Scientist: The target is an IrrE N-terminal-like domain-containing protein, or possibly one domain of it: MSRRKNKGAKVIWRKLGKERAWGQATIGENLIEIDPRLGAKRQLEVLCHEQGHLTFPEKTEAEIDRLGKDLANLLWAQNYRRVLISPNSKPPRIS

The starting binder is a nanobody, numbered sequentially rather than by an antibody scheme: QVQLQESGGGLVQAGSSLRLACAATGSTISTYVMGWYRQAPGKQRGMVAIIFSRGSTDYADSVKGRFTISRDNAKNTVYLQMNSLKPEDTATYYCHAIPSDVTGYGYRTPDYWGQGTQVTVSS

Predicted complex (target, then binder):
């Protein structure tokens, strides 16, 4: 059995038009898929929401929606933003 | 619709073993995400063990190495083998079922809970 809990969830950024969803989680695979066409704050909210389903597979959609919105609002207010790395650039430095 | 019925709880001494069973009726559970959760008085319900649709498992740290979740598709039943029981394991144990391991933003298949079985471990 892989040691998925020692790594963060795998995130795939792809169009989810066929799924008719902004994002989805596959809990057995520790996998999150997010539509990159969403605005930046919505992407953060969806990321938090889907992580909630991976962490708490037993909680209701309403509970996870509350968690995702609260976390996204917090992180956004503290200026956390996704940085897109071009194919030929170095990763952002932290510290 | 699936109905879940737990059995196998009881009062035992510390160090003993118990095997809980969760028998499912109304649907075949062979591909469901199945889990055991427990709740002691005054505490929130917490995850104990999960068996995913493809057979991988996950456990709460407090039970790793002592508890084992398994699935018997012929009997449409999920088990929790509990070895080396401690007083801290005293709780009502609930079976939980999710028919699909994929959930989307804004939708989720219904989930199902059993009624619970009491496990009491005396020192």
């Amino acid at each position: 059995m892989s040691r998925r809990k020692n790594k963060g969830a795998k995130v795939i950024w792809r169009k989810l038009g066929k799924e008719r969803a902004w994002g989805q989680a596959t809990i057995g695979e520790n996998l999150i898929e997010i539509d990159p066409r969403l605005g930046a704050k919505r992407q953060l909210e969806v990321l938090c929401h889907e992580q909630g389903h991976l962490t708490f597979p037993e909680k209701t959609e309403a509970e996870i929606d509350r968690l995702g919105k609260d976390l996204a609002n917090l992180l956004w207010a503290q200026n956390y933003r996704r940085v897109l790395i071009s194919p030929n650039s170095k990763p952002p430095r932290i510290s | 619709q699936v109905q879940l019925q737990e059995s196998g709880g009881g009062l035992v001494q510390a160090g003993s073993s118990l095997r809980l069973a969760c028998a499912a009726t109304g649907s075949t559970i062979s591909t469901y995400v199945m889990g055991w959760y427990r709740q002691a008085p005054g505490k929130q319900r917490g995850m104990v063990a999960i068996i995913f649709s493809r057979g991988s498992t996950d456990y709460a740290d407090s039970v790793k190495g002592r508890f084992t979740i398994s699935r018997d598709n012929a009997k449409n039943t999920v088990y929790l083998q509990m070895n080396s029981l401690k007083p801290e394991d005293t709780a009502t144990y609930y079976c939980h079922a999710i028919p699909s391991d994929v959930t989307g933003y804004g939708y989720r298949t219904p989930d199902y809970w059993g009624q619970g079985t009491q496990v009491t471990v005396s020192s």

How does it sit?

Colleague: The structures and outcomes here are all computational predictions, plausible estimates rather than experimental measurements. The binder's CDR3 runs along the target's G23–I27 stretch, mostly a strand, pairing backbones through D101, T103 and Y105. Its CDR2 meets target I27, G28 and E29, while its Y37, H96 and W113 gather around target E58.

Scientist: What happens in the first trial, R108Y in CDR3?

Colleague: It is expected to be a weaker binder. The arginine hydrogen-bonds to the backbone of target P57 and K59, which a stiffer tyrosine may struggle to reach. The variant has no reliable placement.

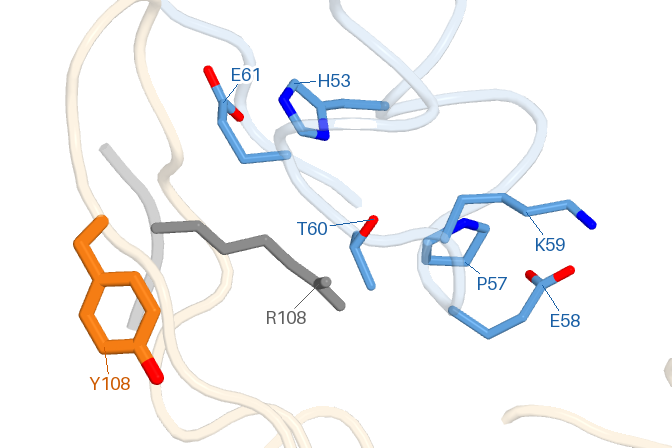
R108Y near target P57, E58 and K59, with the old side chain gray, the new one orange and target residues blue. The close-ups each come from a single predicted structure, whose polar contacts are dashed; a bond that most other predictions lack is treated as absent in the text.

Scientist: And G106V, in the same loop?

Colleague: The modelled interaction gets weaker. The glycine's backbone hydrogen-bonds to target E61, and with valine the pose becomes uncertain. A side chain may crowd this spot or restrict the loop's bend.

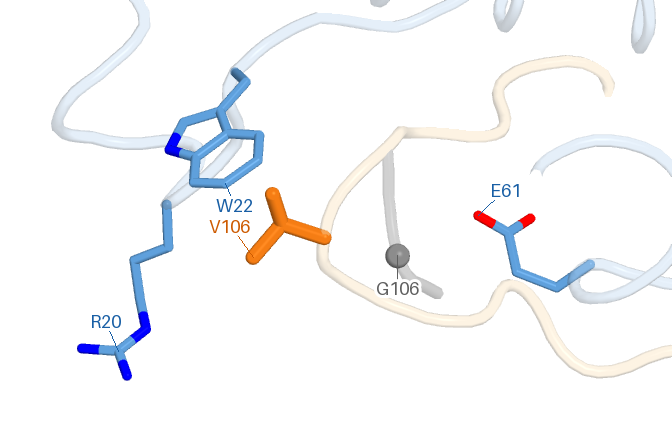
G106V with target R20, W22 and E61.

Scientist: What about F52L in CDR2 with Y107K in CDR3?

Colleague: The pair ranks lower. F52 rests against target I27 and G28, while Y107 only grazes target A21 and E61. No dependable pose emerges, and either mutation could be responsible.

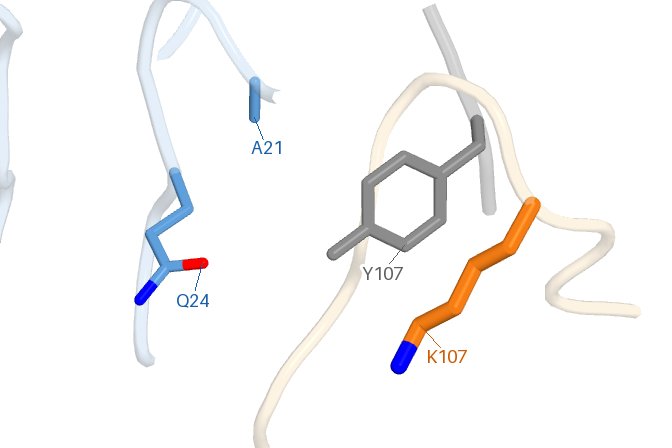
Y107K, overlaid on the earlier pose, with target A21 and Q24.

Scientist: How does I98V in CDR3 fare?

Colleague: It is predicted to impair binding. The isoleucine leans on target P57, and the variant cannot be placed with confidence. Valine, one carbon smaller, may fall short of the proline ring.

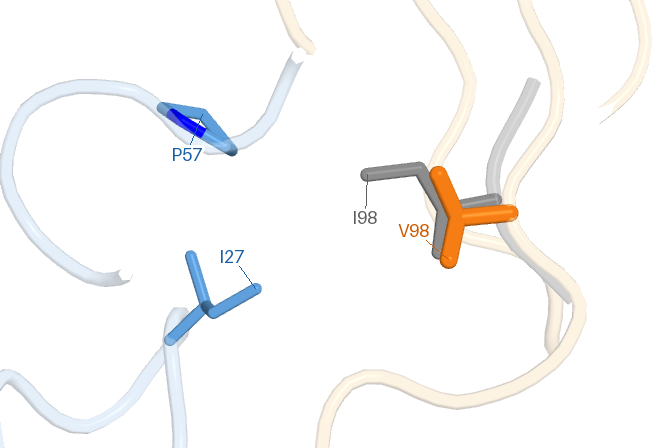
I98V with target I27 and P57.

Scientist: What does Y105L do?

Colleague: It is expected to reduce affinity. The tyrosine nestles against target W22, V46 and H49 and hydrogen-bonds to E45, while its backbone bonds to target G23 and E50. Leucine leaves the docking unresolved, perhaps because its forked shape fits poorly.

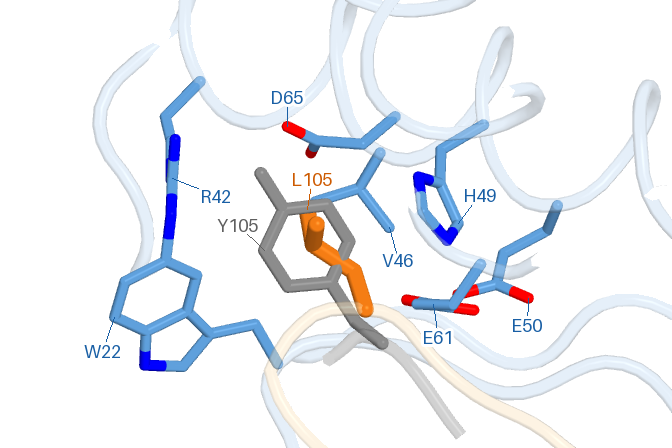
Y105L with target W22, V46, H49 and E50.

Scientist: And V33G in CDR1 with Y59R in CDR2?

Colleague: That design ranks lower. Neither original residue touches the target consistently, and the variant lacks a trustworthy pose, so the contacts offer no explanation.

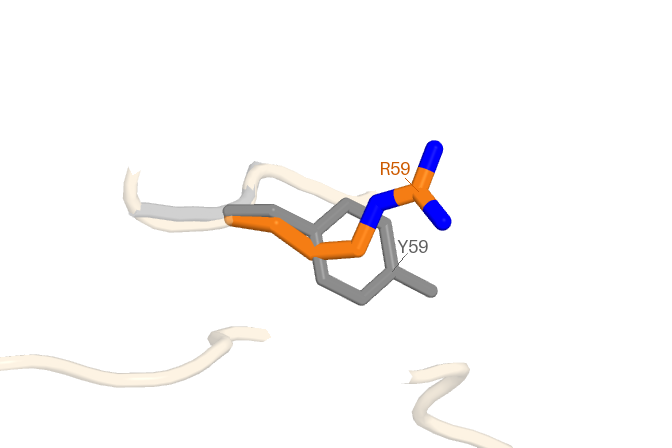
Y59R, overlaid on the earlier pose, with no target residue close enough to show.

Scientist: What comes of S56R in CDR2 with V102D in CDR3?

Colleague: Together they weaken the modelled interaction. S56 only brushes target G28, while V102 lies against target Q24 and T26. The variant's position is unclear. Replacing nonpolar packing with a charge could be costly, but the arginine may also contribute.

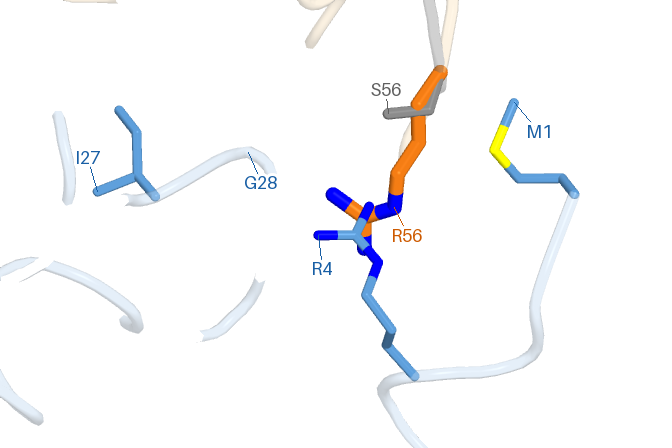
S56R, overlaid on the earlier pose, with target M1, R4, I27 and G28.

Scientist: How about Y105M?

Colleague: It ranks about the same, so the starting design remains the current lead. Methionine keeps the packing on target W22, V46 and H49 and the backbone bonds to G23 and E50, losing the bond to E45. That bond therefore seems dispensable, and a flexible, unbranched chain may fit where leucine does not.

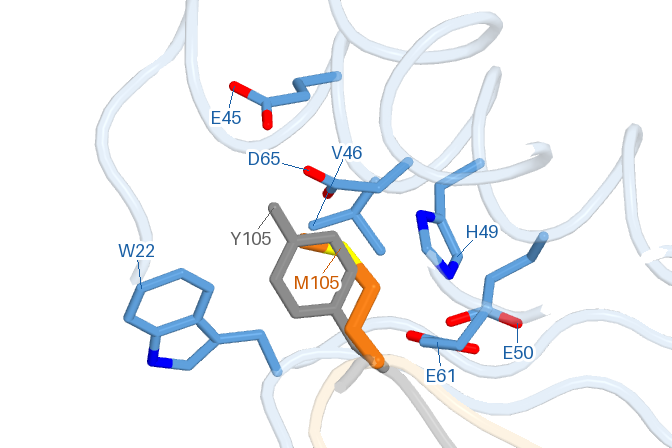
Y105M with target W22, E45, V46 and H49.

Scientist: And next door, G104R?

Colleague: This is expected to be a much stronger binder, and it becomes the current lead. Glycine only skims the surface, whereas arginine lies against target E19, A21 and Q24 and hydrogen-bonds to Q24. It probably fills unused space, with a charge that suits the nearby glutamate.

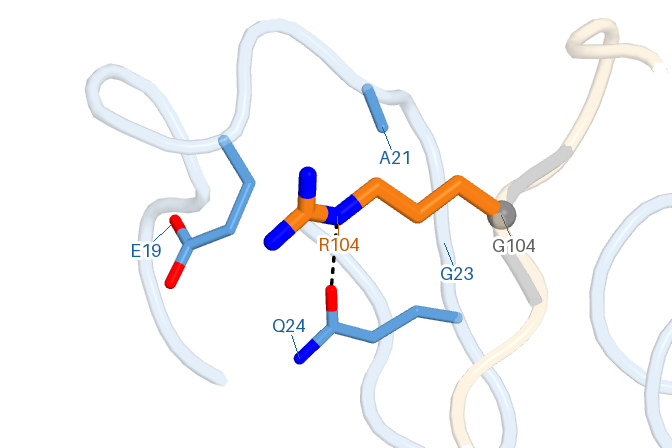
G104R with target E19, A21 and Q24.

Scientist: On that background, what about D58T in CDR2 with Y105T?

Colleague: The pair ranks far lower. In the current lead, binder D58 forms a salt bridge with target R3, and Y105 fills its site by target W22, V46 and H49. No credible pose remains. Threonine lacks the charge of one and the reach of the other, so both could matter.

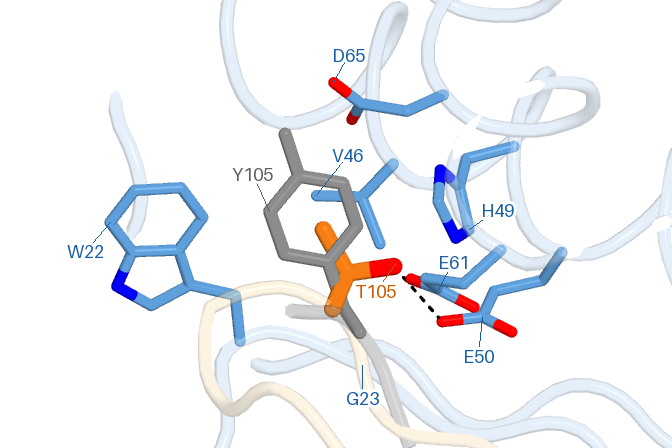
Y105T with target W22, V46 and H49.

Scientist: What does G106S give?

Colleague: Predicted affinity drops sharply. The glycine's backbone bond to target E61 gives way to an unsettled pose. Since even a small side chain fares badly, the loop probably needs glycine's compactness or backbone freedom.

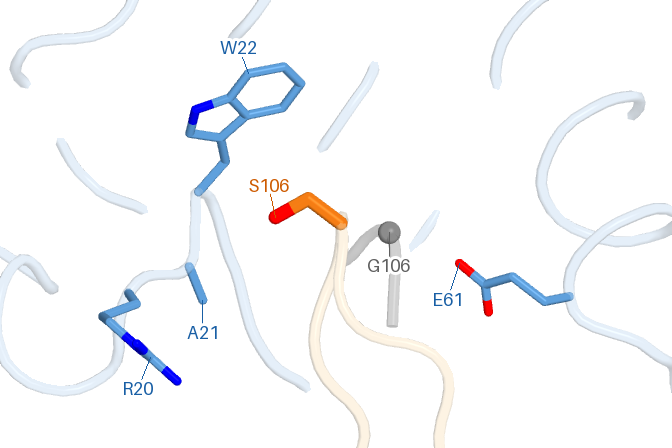
G106S with target R20, A21, W22 and E61.

Scientist: And R104F?

Colleague: The modelled interaction gets weaker. Phenylalanine still covers target E19, A21 and Q24, but loses the hydrogen bond to Q24. Binder Y107 trades its bond to target R20 for one to E61, and binder R108 regains its bonds to target P57 and K59. Bulk alone apparently cannot replace arginine's polar, charged tip.

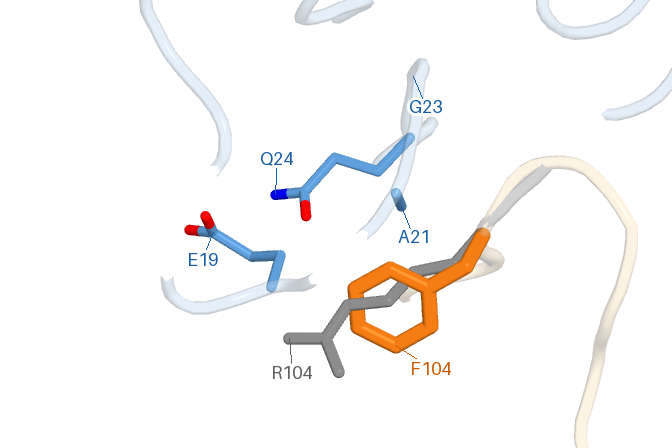
R104F with target E19, A21 and Q24.

Scientist: What about T57F in CDR2 with T103I in CDR3?

Colleague: They are predicted to improve binding, and both enter the current lead. Binder T57 has no lasting contact, whereas F57 packs against target M1 and S2 and pairs backbones with M1 and R3. I103 keeps threonine's backbone bond to target A25 and packing on H53, while binder V33 joins target I27 and position 103 leaves it. This trial cannot divide the credit.

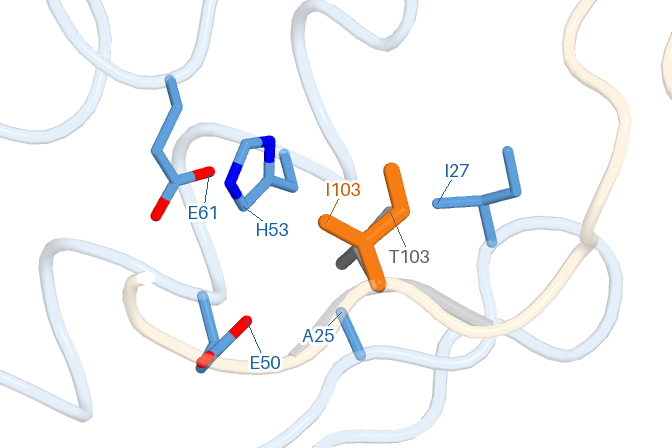
T103I with target A25, I27 and H53.

Scientist: How does S56E do from there?

Colleague: It is expected to reduce affinity. Serine lightly touches target M1 and G28, and glutamate adds only a glancing contact with R3, without a salt bridge. Binder R108 loses its bonds to target P57 and K59, while Y107 regains its bond to target R20. The cause is unclear.

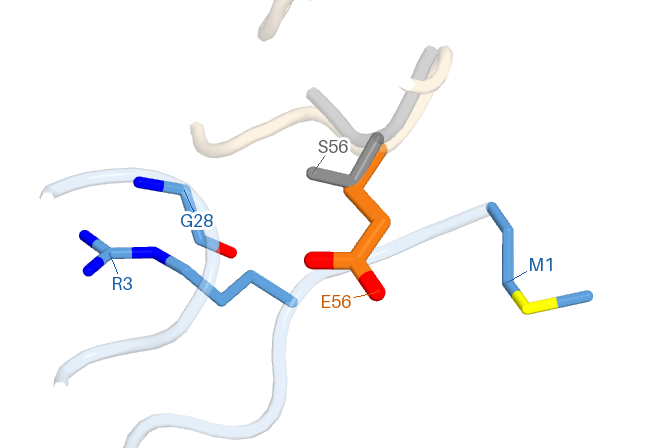
S56E with target M1, R3 and G28.

Scientist: And I103Y together with G106S?

Colleague: A far weaker binder is expected. I103 contacts target A25 and H53, and G106 bonds to target E61, but the variant has no convincing placement. G106S already ranks far lower alone, so this says little about tyrosine.

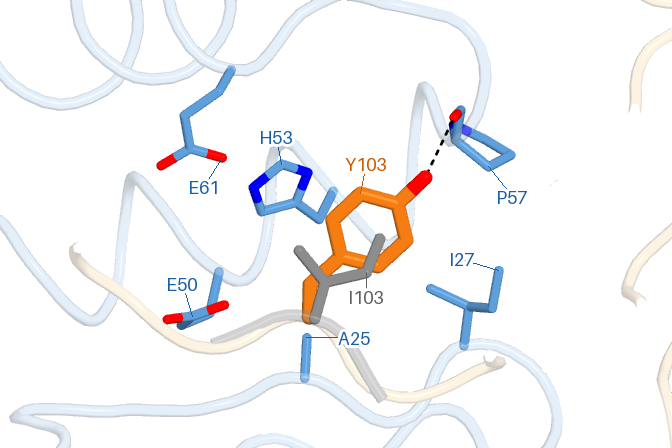
I103Y with target A25, I27 and H53.

Scientist: What if I103T simply restores the threonine?

Colleague: That ranks lower. Both residues make the backbone bond to target A25 and pack on H53, so the contacts do not distinguish them. Still, this isolates a benefit from isoleucine, whose larger nonpolar surface may fit more snugly.

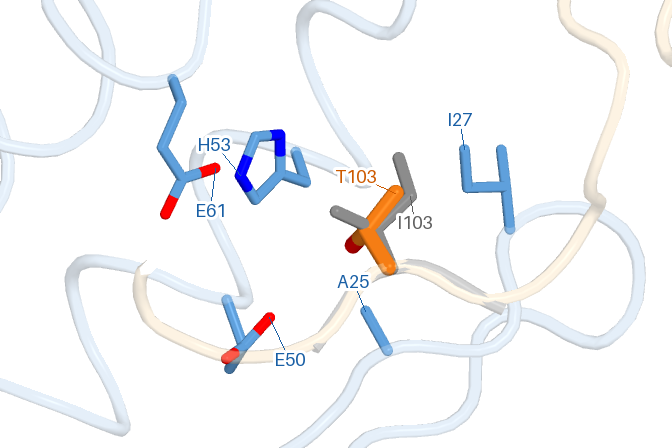
I103T with target A25, I27 and H53.

Scientist: What happens with F52P?

Colleague: The modelled interaction gets stronger, making this the current lead. Proline keeps phenylalanine's packing on target I27 and G28 but drops its contact with R3. Binder S56 gains a backbone bond to target G28, and Y107 one to the backbone of target R20. The salt bridge from binder R54 to target E29 disappears, as do binder R108's bonds. Proline may shape CDR2 for closer backbone pairing.

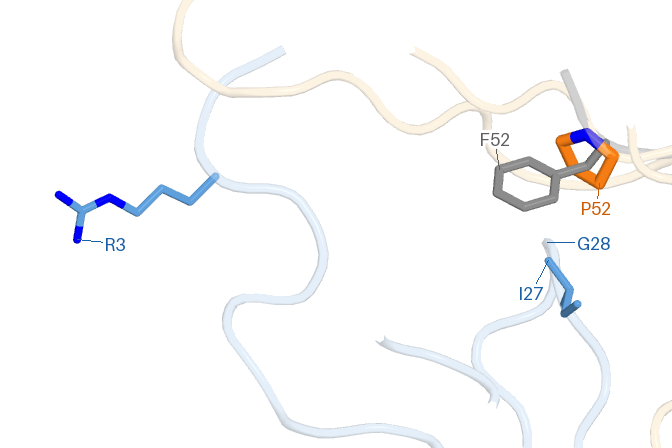
F52P with target R3, I27 and G28.

Scientist: And R104T?

Colleague: It is predicted to impair binding. Threonine reaches only target A21, giving up arginine's contacts with E19 and Q24, and binder Y107 loses its bond to target R20. Length seems to matter here as well as polarity.

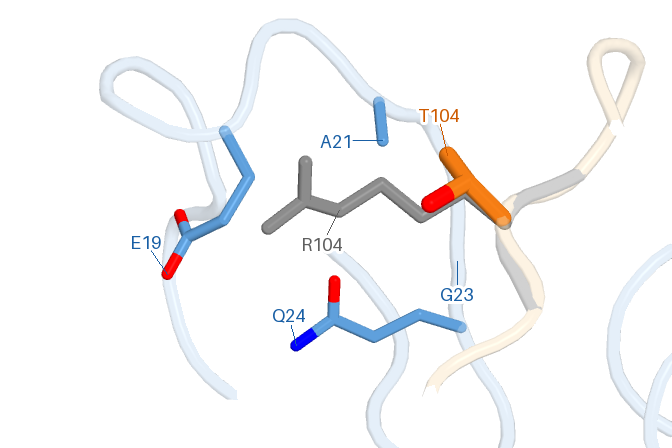
R104T with target E19, A21 and Q24.

Scientist: What about F57A?

Colleague: The variant ranks lower. In this background neither residue holds a persistent target contact, but binder S56 loses its backbone bond to target G28. Phenylalanine may help indirectly by supporting CDR2.

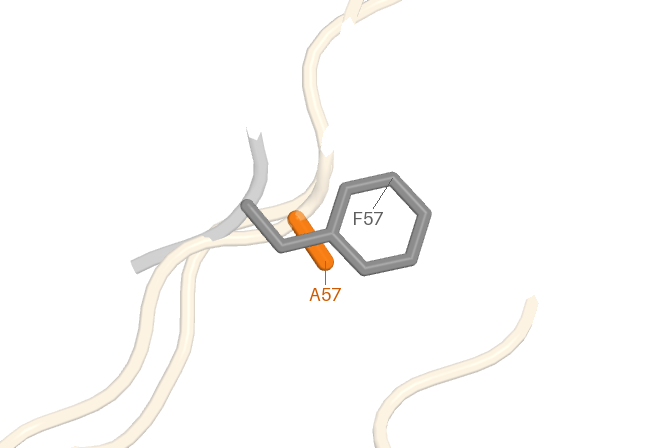
F57A, with no target residue close enough to show.

Scientist: Which design comes out best overall?

Colleague: The one carrying F52P, T57F, T103I and G104R, which has a confidently modelled interface and is expected to be a far stronger binder than the start: QVQLQESGGGLVQAGSSLRLACAATGSTISTYVMGWYRQAPGKQRGMVAIIPSRGSFDYADSVKGRFTISRDNAKNTVYLQMNSLKPEDTATYYCHAIPSDVIRYGYRTPDYWGQGTQVTVSS

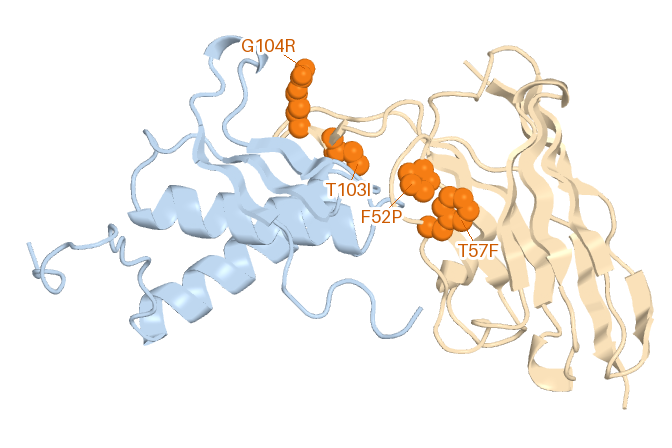
The final complex, with the target pale blue, the binder pale orange and side chains changed from the start as orange spheres.

Scientist: So what does this target want from a binder?

Colleague: The predictions favor a CDR3 paired backbone to backbone with target G23, A25 and I27. Along it, they prefer isoleucine at binder 103 against target H53, arginine at 104 reaching target E19 and Q24, tyrosine or methionine at 105 against target W22, V46 and H49, and glycine at 106 beside target E61. Binder I98 covers target P57, and the untested Y37, H96 and W113 surround target E58. In CDR2, proline at 52 and phenylalanine at 57 seem to support backbone pairing with target G28.

The changes to avoid, by these predictions, are side chains at binder 106, leucine at 105, a short or purely nonpolar residue at 104, trimming 98 or 103, glutamate at 56 and tyrosine at 108.